The starting design is an antibody Fv, modelled against acetone carboxylase from Actinomycetota, or possibly a single domain of it. Nothing here is measured: structures and binding outcomes alike are computational predictions.

Target sequence: MSGDRGTDAVLCSAKGCRAPARWALVWNNPKLHTPDREKVWTACDEHREQLAHHLAVRSFLRRVDPLA

Starting design: VH: QVQLQQSGPRLVRPSQTLSLTCAISGDSITSTVNLWSWIRQSPSRGLEWLGRTFYYSKFYNDYAVSVKSRITVNPDTSRNQFTLQLNSVTPEDTALYYCARLNTLSNTQAFDYWGQGTLVTVSS VL: QSALTQPASVSGSPGQSITISCTGTSSDIGGYGHVTWYQQHPDKAPKVLLYYVNKRPSGVSSRFSGSKSGNTASLTISGLQAEDQADYHCSSTLDGGRHVFGGGTKLTVL

Predicted starting complex, target first:
Amino acid sequence: MSGDRGTDAVLCSAKGCRAPARWALVWNNPKLHTPDREKVWTACDEHREQLAHHLAVRSFLRRVDPLA
Amino acid sequence: QVQLQQSGPRLVRPSQTLSLTCAISGDSITSTVNLWSWIRQSPSRGLEWLGRTFYYSKFYNDYAVSVKSRITVNPDTSRNQFTLQLNSVTPEDTALYYCARLNTLSNTQAFDYWGQGTLVTVSS
Amino acid sequence: QSALTQPASVSGSPGQSITISCTGTSSDIGGYGHVTWYQQHPDKAPKVLLYYVNKRPSGVSSRFSGSKSGNTASLTISGLQAEDQADYHCSSTLDGGRHVFGGGTKLTVL
Repeated sequence: MSGDRGTDAVLCSAKGCRAPARWALVWNNPKLHTPDREKVWTACDEHREQLAHHLAVRSFLRRVDPLA
Repeated sequence: QVQLQQSGPRLVRPSQTLSLTCAISGDSITSTVNLWSWIRQSPSRGLEWLGRTFYYSKFYNDYAVSVKSRITVNPDTSRNQFTLQLNSVTPEDTALYYCARLNTLSNTQAFDYWGQGTLVTVSS
Repeated sequence: QSALTQPASVSGSPGQSITISCTGTSSDIGGYGHVTWYQQHPDKAPKVLLYYVNKRPSGVSSRFSGSKSGNTASLTISGLQAEDQADYHCSSTLDGGRHVFGGGTKLTVL
């Protein structure tokens, strides 16, 4: 019985991170994107705070969703 | 539970410095997921965001353009608090002052905890 | 002057629907998708009523709804109740992580 799911896993977006993502950070930069565009960064538990912080302080972060 | 407790003088004379303190309990001013703001409210202008401080490796500040030349927001890690200093006040700075938190991980991305408010009157 | 324009007051009778407008610019409401409405009862701090234009926090009645078109956001309260009598504030974000608010609207329930 195989438990290997690594090839289907979405990885954390943090530079150099290879951990599976647990969170979707949905964002938009109004200077680059139309209002209906939703960009997504993915984050593991360890990088969720760092990535959310970078987006939120610039008013780019729209929401933080758990990945199903 | 997070609570924000404000303190400071309620009467300030024109041209002096308004100084208010917001003490945090149930959370840390060095939390990397919180942004700590001062917001004021007056009948003529409604709510006005004045500025914030937040910690990420070091403290950073952002200020509203309208008050940028007069405002300082100072964090104090030893007392787990942050202060508002507004220089050269005029009667137009008379307002109900709030401190407030924004949590960067929240679904709302909005100010979720507020202090009790401090009415500051600027008058001779 | 507030950065966002709201009517100073609105009124309605119990059971009616009312709408409060909030008008800004392409630099705030029009460009950012982050419109927040706060409800404020007398002697209390503001409380988040709606976020992201039309999303309700847990515990907020479905009688409260929101919309946005261009540079104008709207809060609609259906089935007015006496407890809805309060001040209502809209807000948006700006470049550089800054925030702006409307001047506030006093709702009177007749």

Numbering runs sequentially along each chain. The heavy chain sits on a target helix, with heavy Thr32 and Val33 at target Glu49, heavy Phe54 and Tyr56 around target His53, and heavy Thr104 on target Ala56. Heavy Arg52 hydrogen-bonds to the backbone of target Val57. The light chain covers nearby loops and a strand, reaching target Pro30, Lys31, Ser59 and Arg62. Each design below is made from the running best, initially this one.

The first design carries light Gly33Lys, at a CDR-L1 glycine with no steady target contact. What follows for binding is a predicted impairment, and the starting design stays. The variant cannot be placed on the target with confidence, so contacts offer no explanation. The loop may need glycine's small size or backbone freedom.

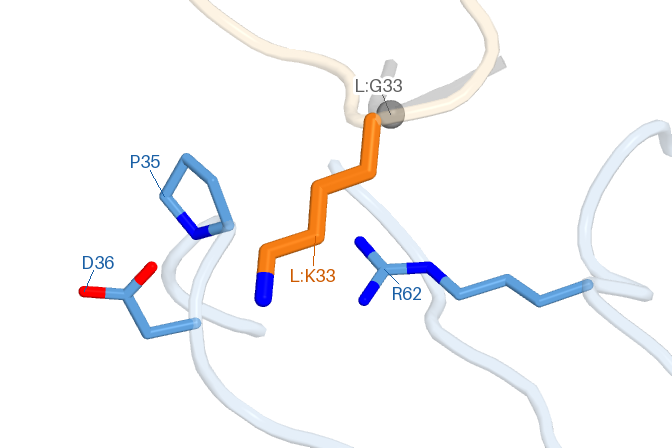
Light Gly33Lys near target Pro35, Asp36 and Arg62, with the old residue gray, the new one orange and target residues blue. Dashes in these pictures mark polar contacts in a single prediction; the text counts only contacts that most of the models share.

Light Tyr52Pro replaces a CDR-L2 ring that lies against target Arg62. The predicted interface is far worse than that of the running best, and the substitution is dropped. No reliable bound arrangement emerges. Proline restricts the backbone and lacks an amide hydrogen, so a distorted loop may matter more than the missing ring.

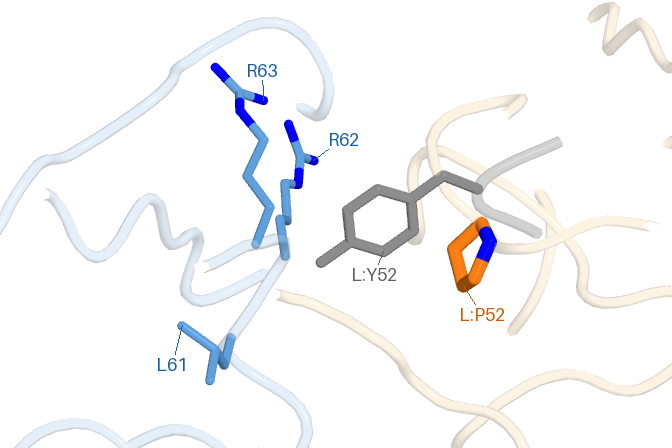
Light Tyr52Pro, laid onto the earlier design's pose, with target Leu61, Arg62 and Arg63.

In heavy Phe59Trp + heavy Gln109Ala, the old CDR-H2 phenylalanine has no consistent target partner, while the CDR-H3 glutamine rests on target Leu61. The computed outcome for engagement of the target is a large loss, and neither substitution is kept. The binding position becomes uncertain. Alanine could leave Leu61 uncovered, or tryptophan could crowd its own loop, but the two effects cannot be separated.

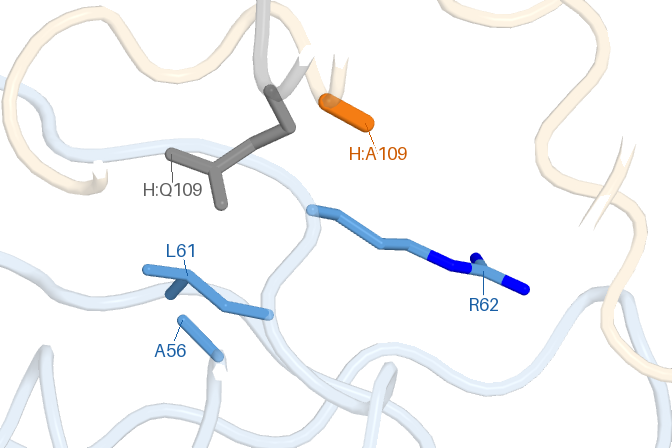
Heavy Gln109Ala, superimposed on the earlier design's pose, with target Ala56, Leu61 and Arg62.

Heavy Thr104Val alters the CDR-H3 residue that sits on target Ala56. Binding is predicted to strengthen, and this design becomes the running best. The valine touches target Ala52 as well as Ala56, one helical turn apart. It has nearly threonine's shape, with a methyl in place of the hydroxyl, which probably suits the small nonpolar patch these alanines form.

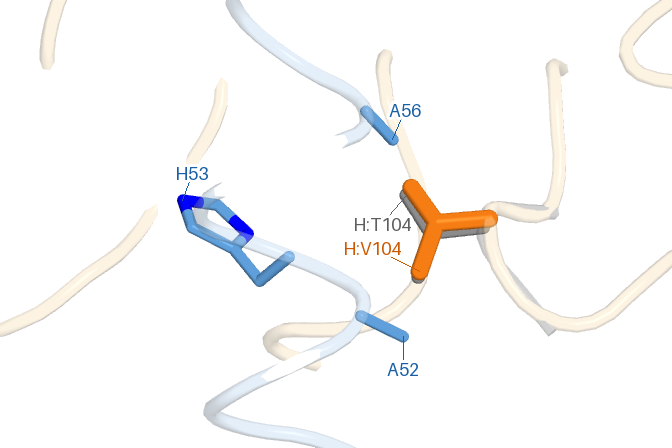
Heavy Thr104Val beside target Ala52, His53 and Ala56.

Heavy Phe54Tyr + light Tyr52Glu changes both chains. The CDR-H2 phenylalanine covers target His53 and Val57, and the light tyrosine both lies against and hydrogen-bonds to target Arg62. The modelled interface is better than that of the running best, so both substitutions are carried forward.

Heavy Tyr54 keeps the same partners, and light Glu52 lies against target Arg63. Heavy Thr108 takes over from heavy Gln109 on target Leu61. Hydrogen bonds appear from heavy Gln109 to the target Ala56 backbone and from the light Gly31 backbone to target Arg62, while one from heavy Asn107 to the target Val64 backbone disappears. An acidic side chain plausibly suits this arginine-bearing strand, though neither substitution can be credited alone.

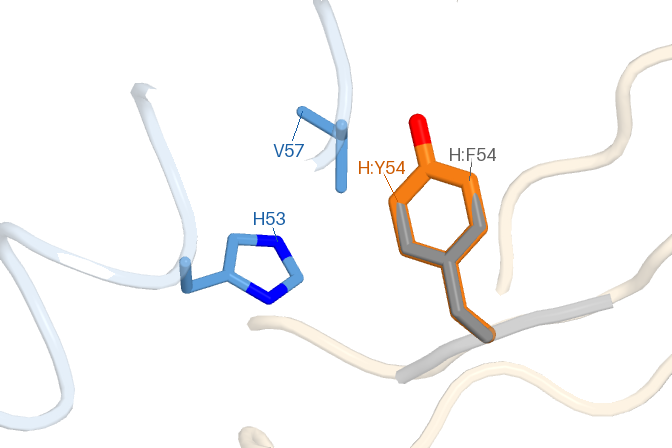
Heavy Phe54Tyr with target His53 and Val57.

Heavy Val104Ser + light Thr93Leu replaces the valine on target Ala52 and Ala56, together with a CDR-L3 threonine that only grazes target Ser59. The predicted result is a large loss of engagement, and the pair is set aside. The leucine packs against Ser59, but the serine merely brushes the alanine patch and its neighbors. Light His34 and Gly97 gain hydrogen bonds to the target backbone, while heavy Leu35, Tyr56 and Thr108 lose contact with target Val57, His54 and Leu61, respectively. Poorer nonpolar packing at heavy 104 is a likely cause, although the leucine may contribute.

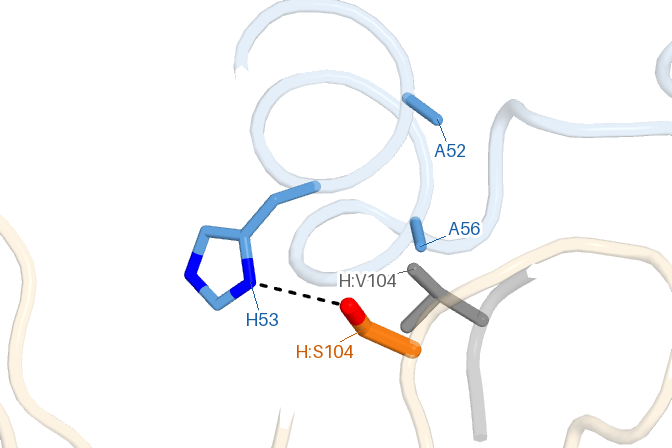
Heavy Val104Ser beside target Ala52, His53 and Ala56.

Heavy Tyr56Pro exchanges a CDR-H2 ring that spans target Gln50, His53 and His54. A severe impairment of binding is predicted, and the running best stands. Proline reaches only His53. Heavy Thr32 gains a hydrogen bond to target Glu49, but the backbones of light Gly31 and Tyr32 lose theirs to target Arg62. Either reduced coverage of the helix or proline's backbone constraint could be responsible.

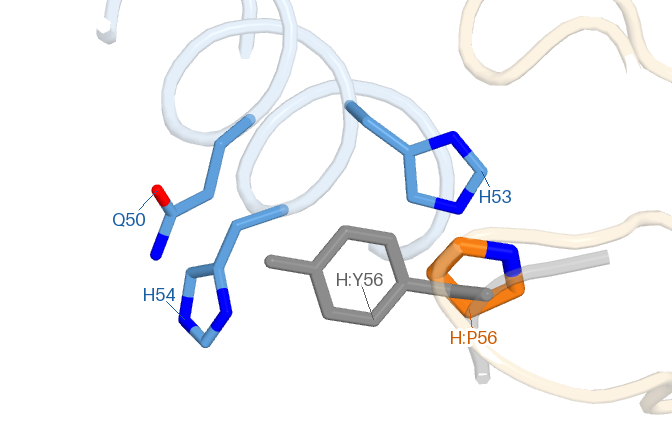
Heavy Tyr56Pro with target Gln50, His53 and His54.

Heavy Tyr56Ser puts a small, polar residue in place of that same ring on target Gln50, His53 and His54. The computed interface is far worse than that of the running best, so tyrosine stays. Serine also touches only His53. Light Glu52 gains a salt bridge to target Arg63, but the contacts that heavy Thr108, heavy Gln109 and light Gly31 acquired earlier are lost. Since serine lacks proline's constraint, the missing ring is the likelier common cause.

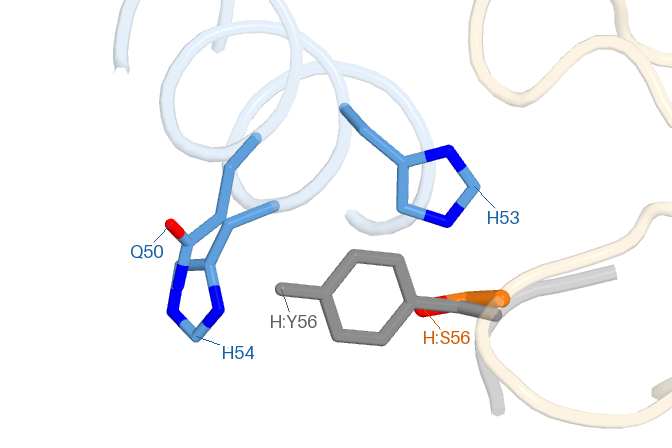
Heavy Tyr56Ser with target Gln50, His53 and His54.

Light Asp95Asn turns a CDR-L3 carboxylate, salt-bridged to target Lys31, into an amide. The expected outcome for engagement is a loss, and aspartate is retained. Asparagine makes only glancing contact with the lysine. Elsewhere the same contacts change as with heavy Tyr56Ser, and heavy Gln109 returns to target Leu61. Because asparagine and aspartate are so close in size, the comparison points to charge.

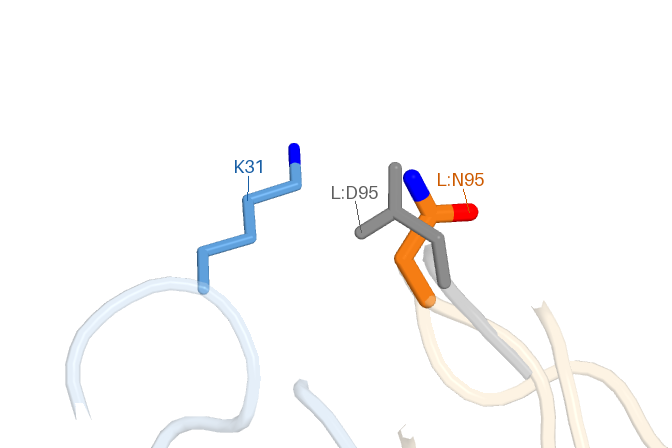
Light Asp95Asn beside target Lys31.

Heavy Leu35Ile + light Asp95Gln involves a CDR-H1 leucine on target Val57 and the same aspartate paired with target Lys31. Binding is predicted to weaken, and neither is carried forward. Isoleucine still meets Val57, now joined by packing from heavy Arg52. Glutamine lies against Lys31 without a salt bridge, and the contacts of heavy Thr108, heavy Gln109 and light Gly31 change as in the preceding design. The missing charge would explain both amide results, though the isoleucine is not tested alone.

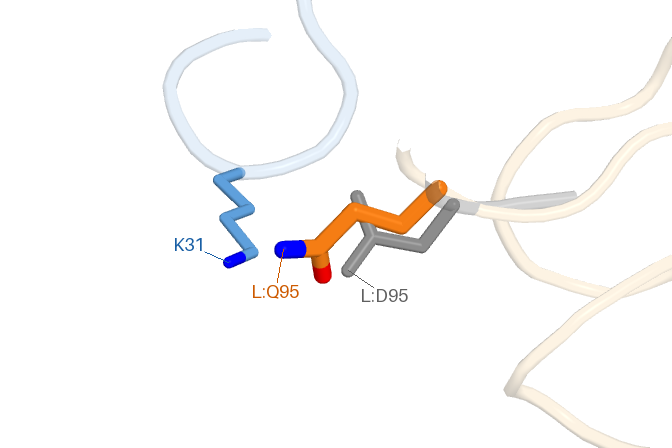
Light Asp95Gln beside target Lys31.

Light Tyr32Ile changes a CDR-L1 residue that contacts target Pro30, Ser59 and Phe60 and hydrogen-bonds through its backbone to target Arg62. The predicted interface falls far below that of the running best, which is unchanged. Isoleucine touches target Asn28, Pro30, Phe60 and Arg62, but loses Ser59 and the backbone bond. The hydrogen bonds from heavy Gln109 and light Gly31 also go. A flat ring may seat this loop in a way that a branched side chain cannot, even with neighbors to touch.

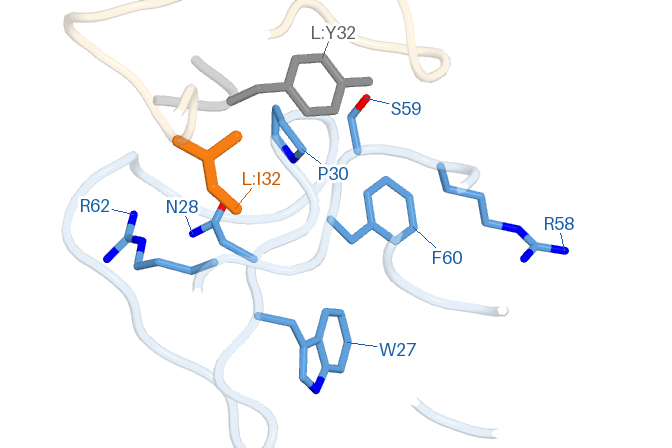
Light Tyr32Ile among target residues including Asn28, Pro30, Ser59, Phe60 and Arg62.

Light Gly97Lys adds a side chain where CDR-L3 skims target Val57, Arg58 and Ser59. The modelled outcome is a large loss of engagement, and glycine stays. The complex is too uncertain for new contacts to be read. There may be no room for lysine, and its positive charge could be unwelcome near Arg58.

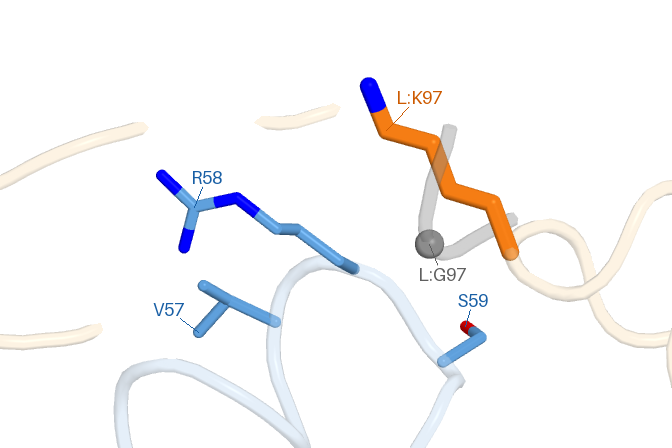
Light Gly97Lys near target Val57, Arg58 and Ser59.

Heavy Tyr54Arg swaps the ring over target His53 and Val57 for a long, charged side chain. What follows is a sharp drop in predicted binding, so the running best holds. Arginine keeps both partners and adds a hydrogen bond to His53, yet the antibody shifts on the target. Heavy Tyr56 leaves target His54, heavy Thr108 leaves target Leu61, and heavy Gln109 loses its bond to target Ala56. A rigid ring, whether phenylalanine or tyrosine, probably positions the heavy chain better.

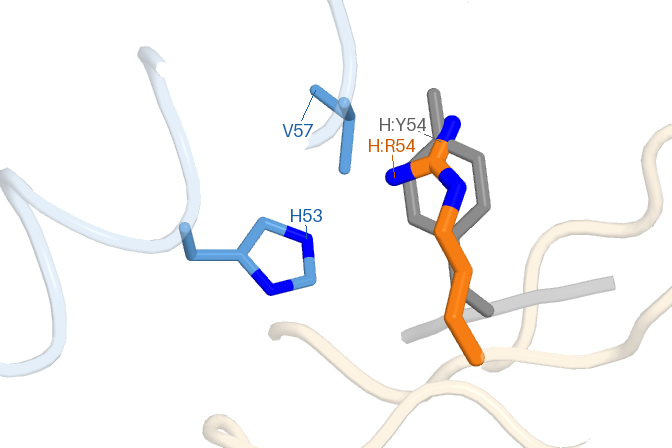
Heavy Tyr54Arg with target His53 and Val57.

Heavy Thr108Pro alters a CDR-H3 residue lying against target Leu61 and Arg62. The computed interface is better than that of the running best, and this design takes its place. Proline keeps both contacts and extends to target Arg63, although hydrogen bonds from light Gly31 to Arg62 and from light His34 to the Leu61 backbone are lost. Its ring may pack well along the strand while holding the loop in a suitable shape.

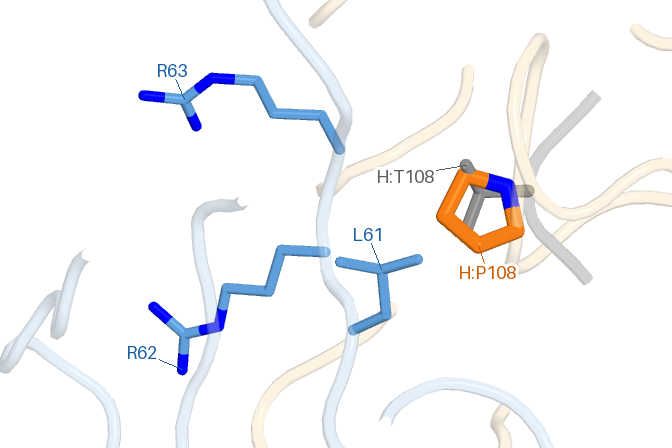
Heavy Thr108Pro beside target Leu61, Arg62 and Arg63.

Heavy Tyr56Ala shortens a side chain that, in this running best, contacts only target His53. The predicted outcome for engagement is a loss, and the substitution is not kept. Alanine also touches His53, so the contact partners do not explain the difference. A methyl presumably covers less of the histidine than a ring does, consistent with the proline and serine results.

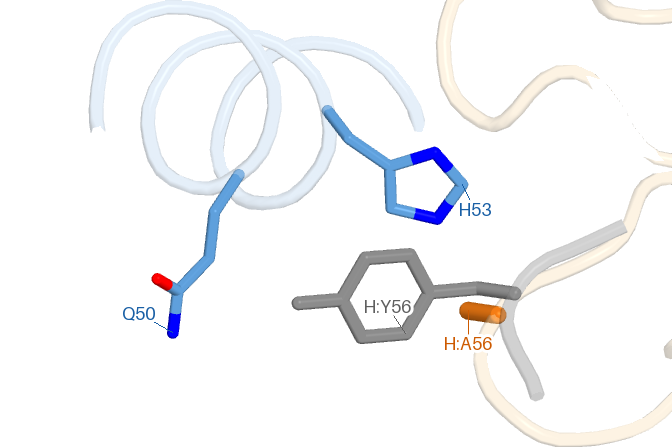
Heavy Tyr56Ala with target Gln50 and His53.

The best design overall carries heavy Phe54Tyr + heavy Thr104Val + heavy Thr108Pro + light Tyr52Glu. It is predicted to bind far better than the starting design, and its interface is modelled with confidence.

Final design: VH: QVQLQQSGPRLVRPSQTLSLTCAISGDSITSTVNLWSWIRQSPSRGLEWLGRTYYYSKFYNDYAVSVKSRITVNPDTSRNQFTLQLNSVTPEDTALYYCARLNVLSNPQAFDYWGQGTLVTVSS VL: QSALTQPASVSGSPGQSITISCTGTSSDIGGYGHVTWYQQHPDKAPKVLLYEVNKRPSGVSSRFSGSKSGNTASLTISGLQAEDQADYHCSSTLDGGRHVFGGGTKLTVL

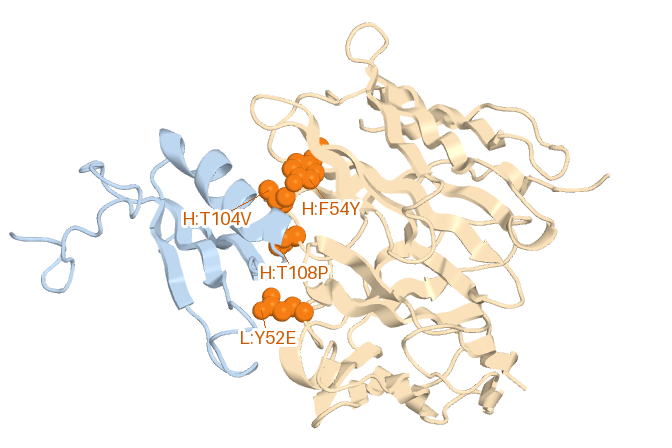
The whole final complex, with the target pale blue, the binder pale orange and side chains that differ from the start as orange spheres.

Along the target helix, the predictions favor aromatic rings at heavy 54 and 56, together covering target His53 and Val57, and a compact nonpolar side chain at heavy 104 against target Ala52 and Ala56. Along target Leu61 to Arg63, they favor proline at heavy 108. Glutamate at light 52 forms a salt bridge with target Arg63 in the final model, though it is tested only alongside heavy Tyr54 and lies near the like-charged target Glu38. At the target loops, they favor tyrosine at light 32 against Pro30 and a negative charge at light 95 opposite Lys31.

The predictions disfavor small residues at heavy 56, arginine at heavy 54, isoleucine at light 32, neutral amides at light 95, and lysine in place of the glycines at light 33 and 97. Proline depends on its setting: it is favored at heavy 108 and strongly disfavored at heavy 56 and light 52.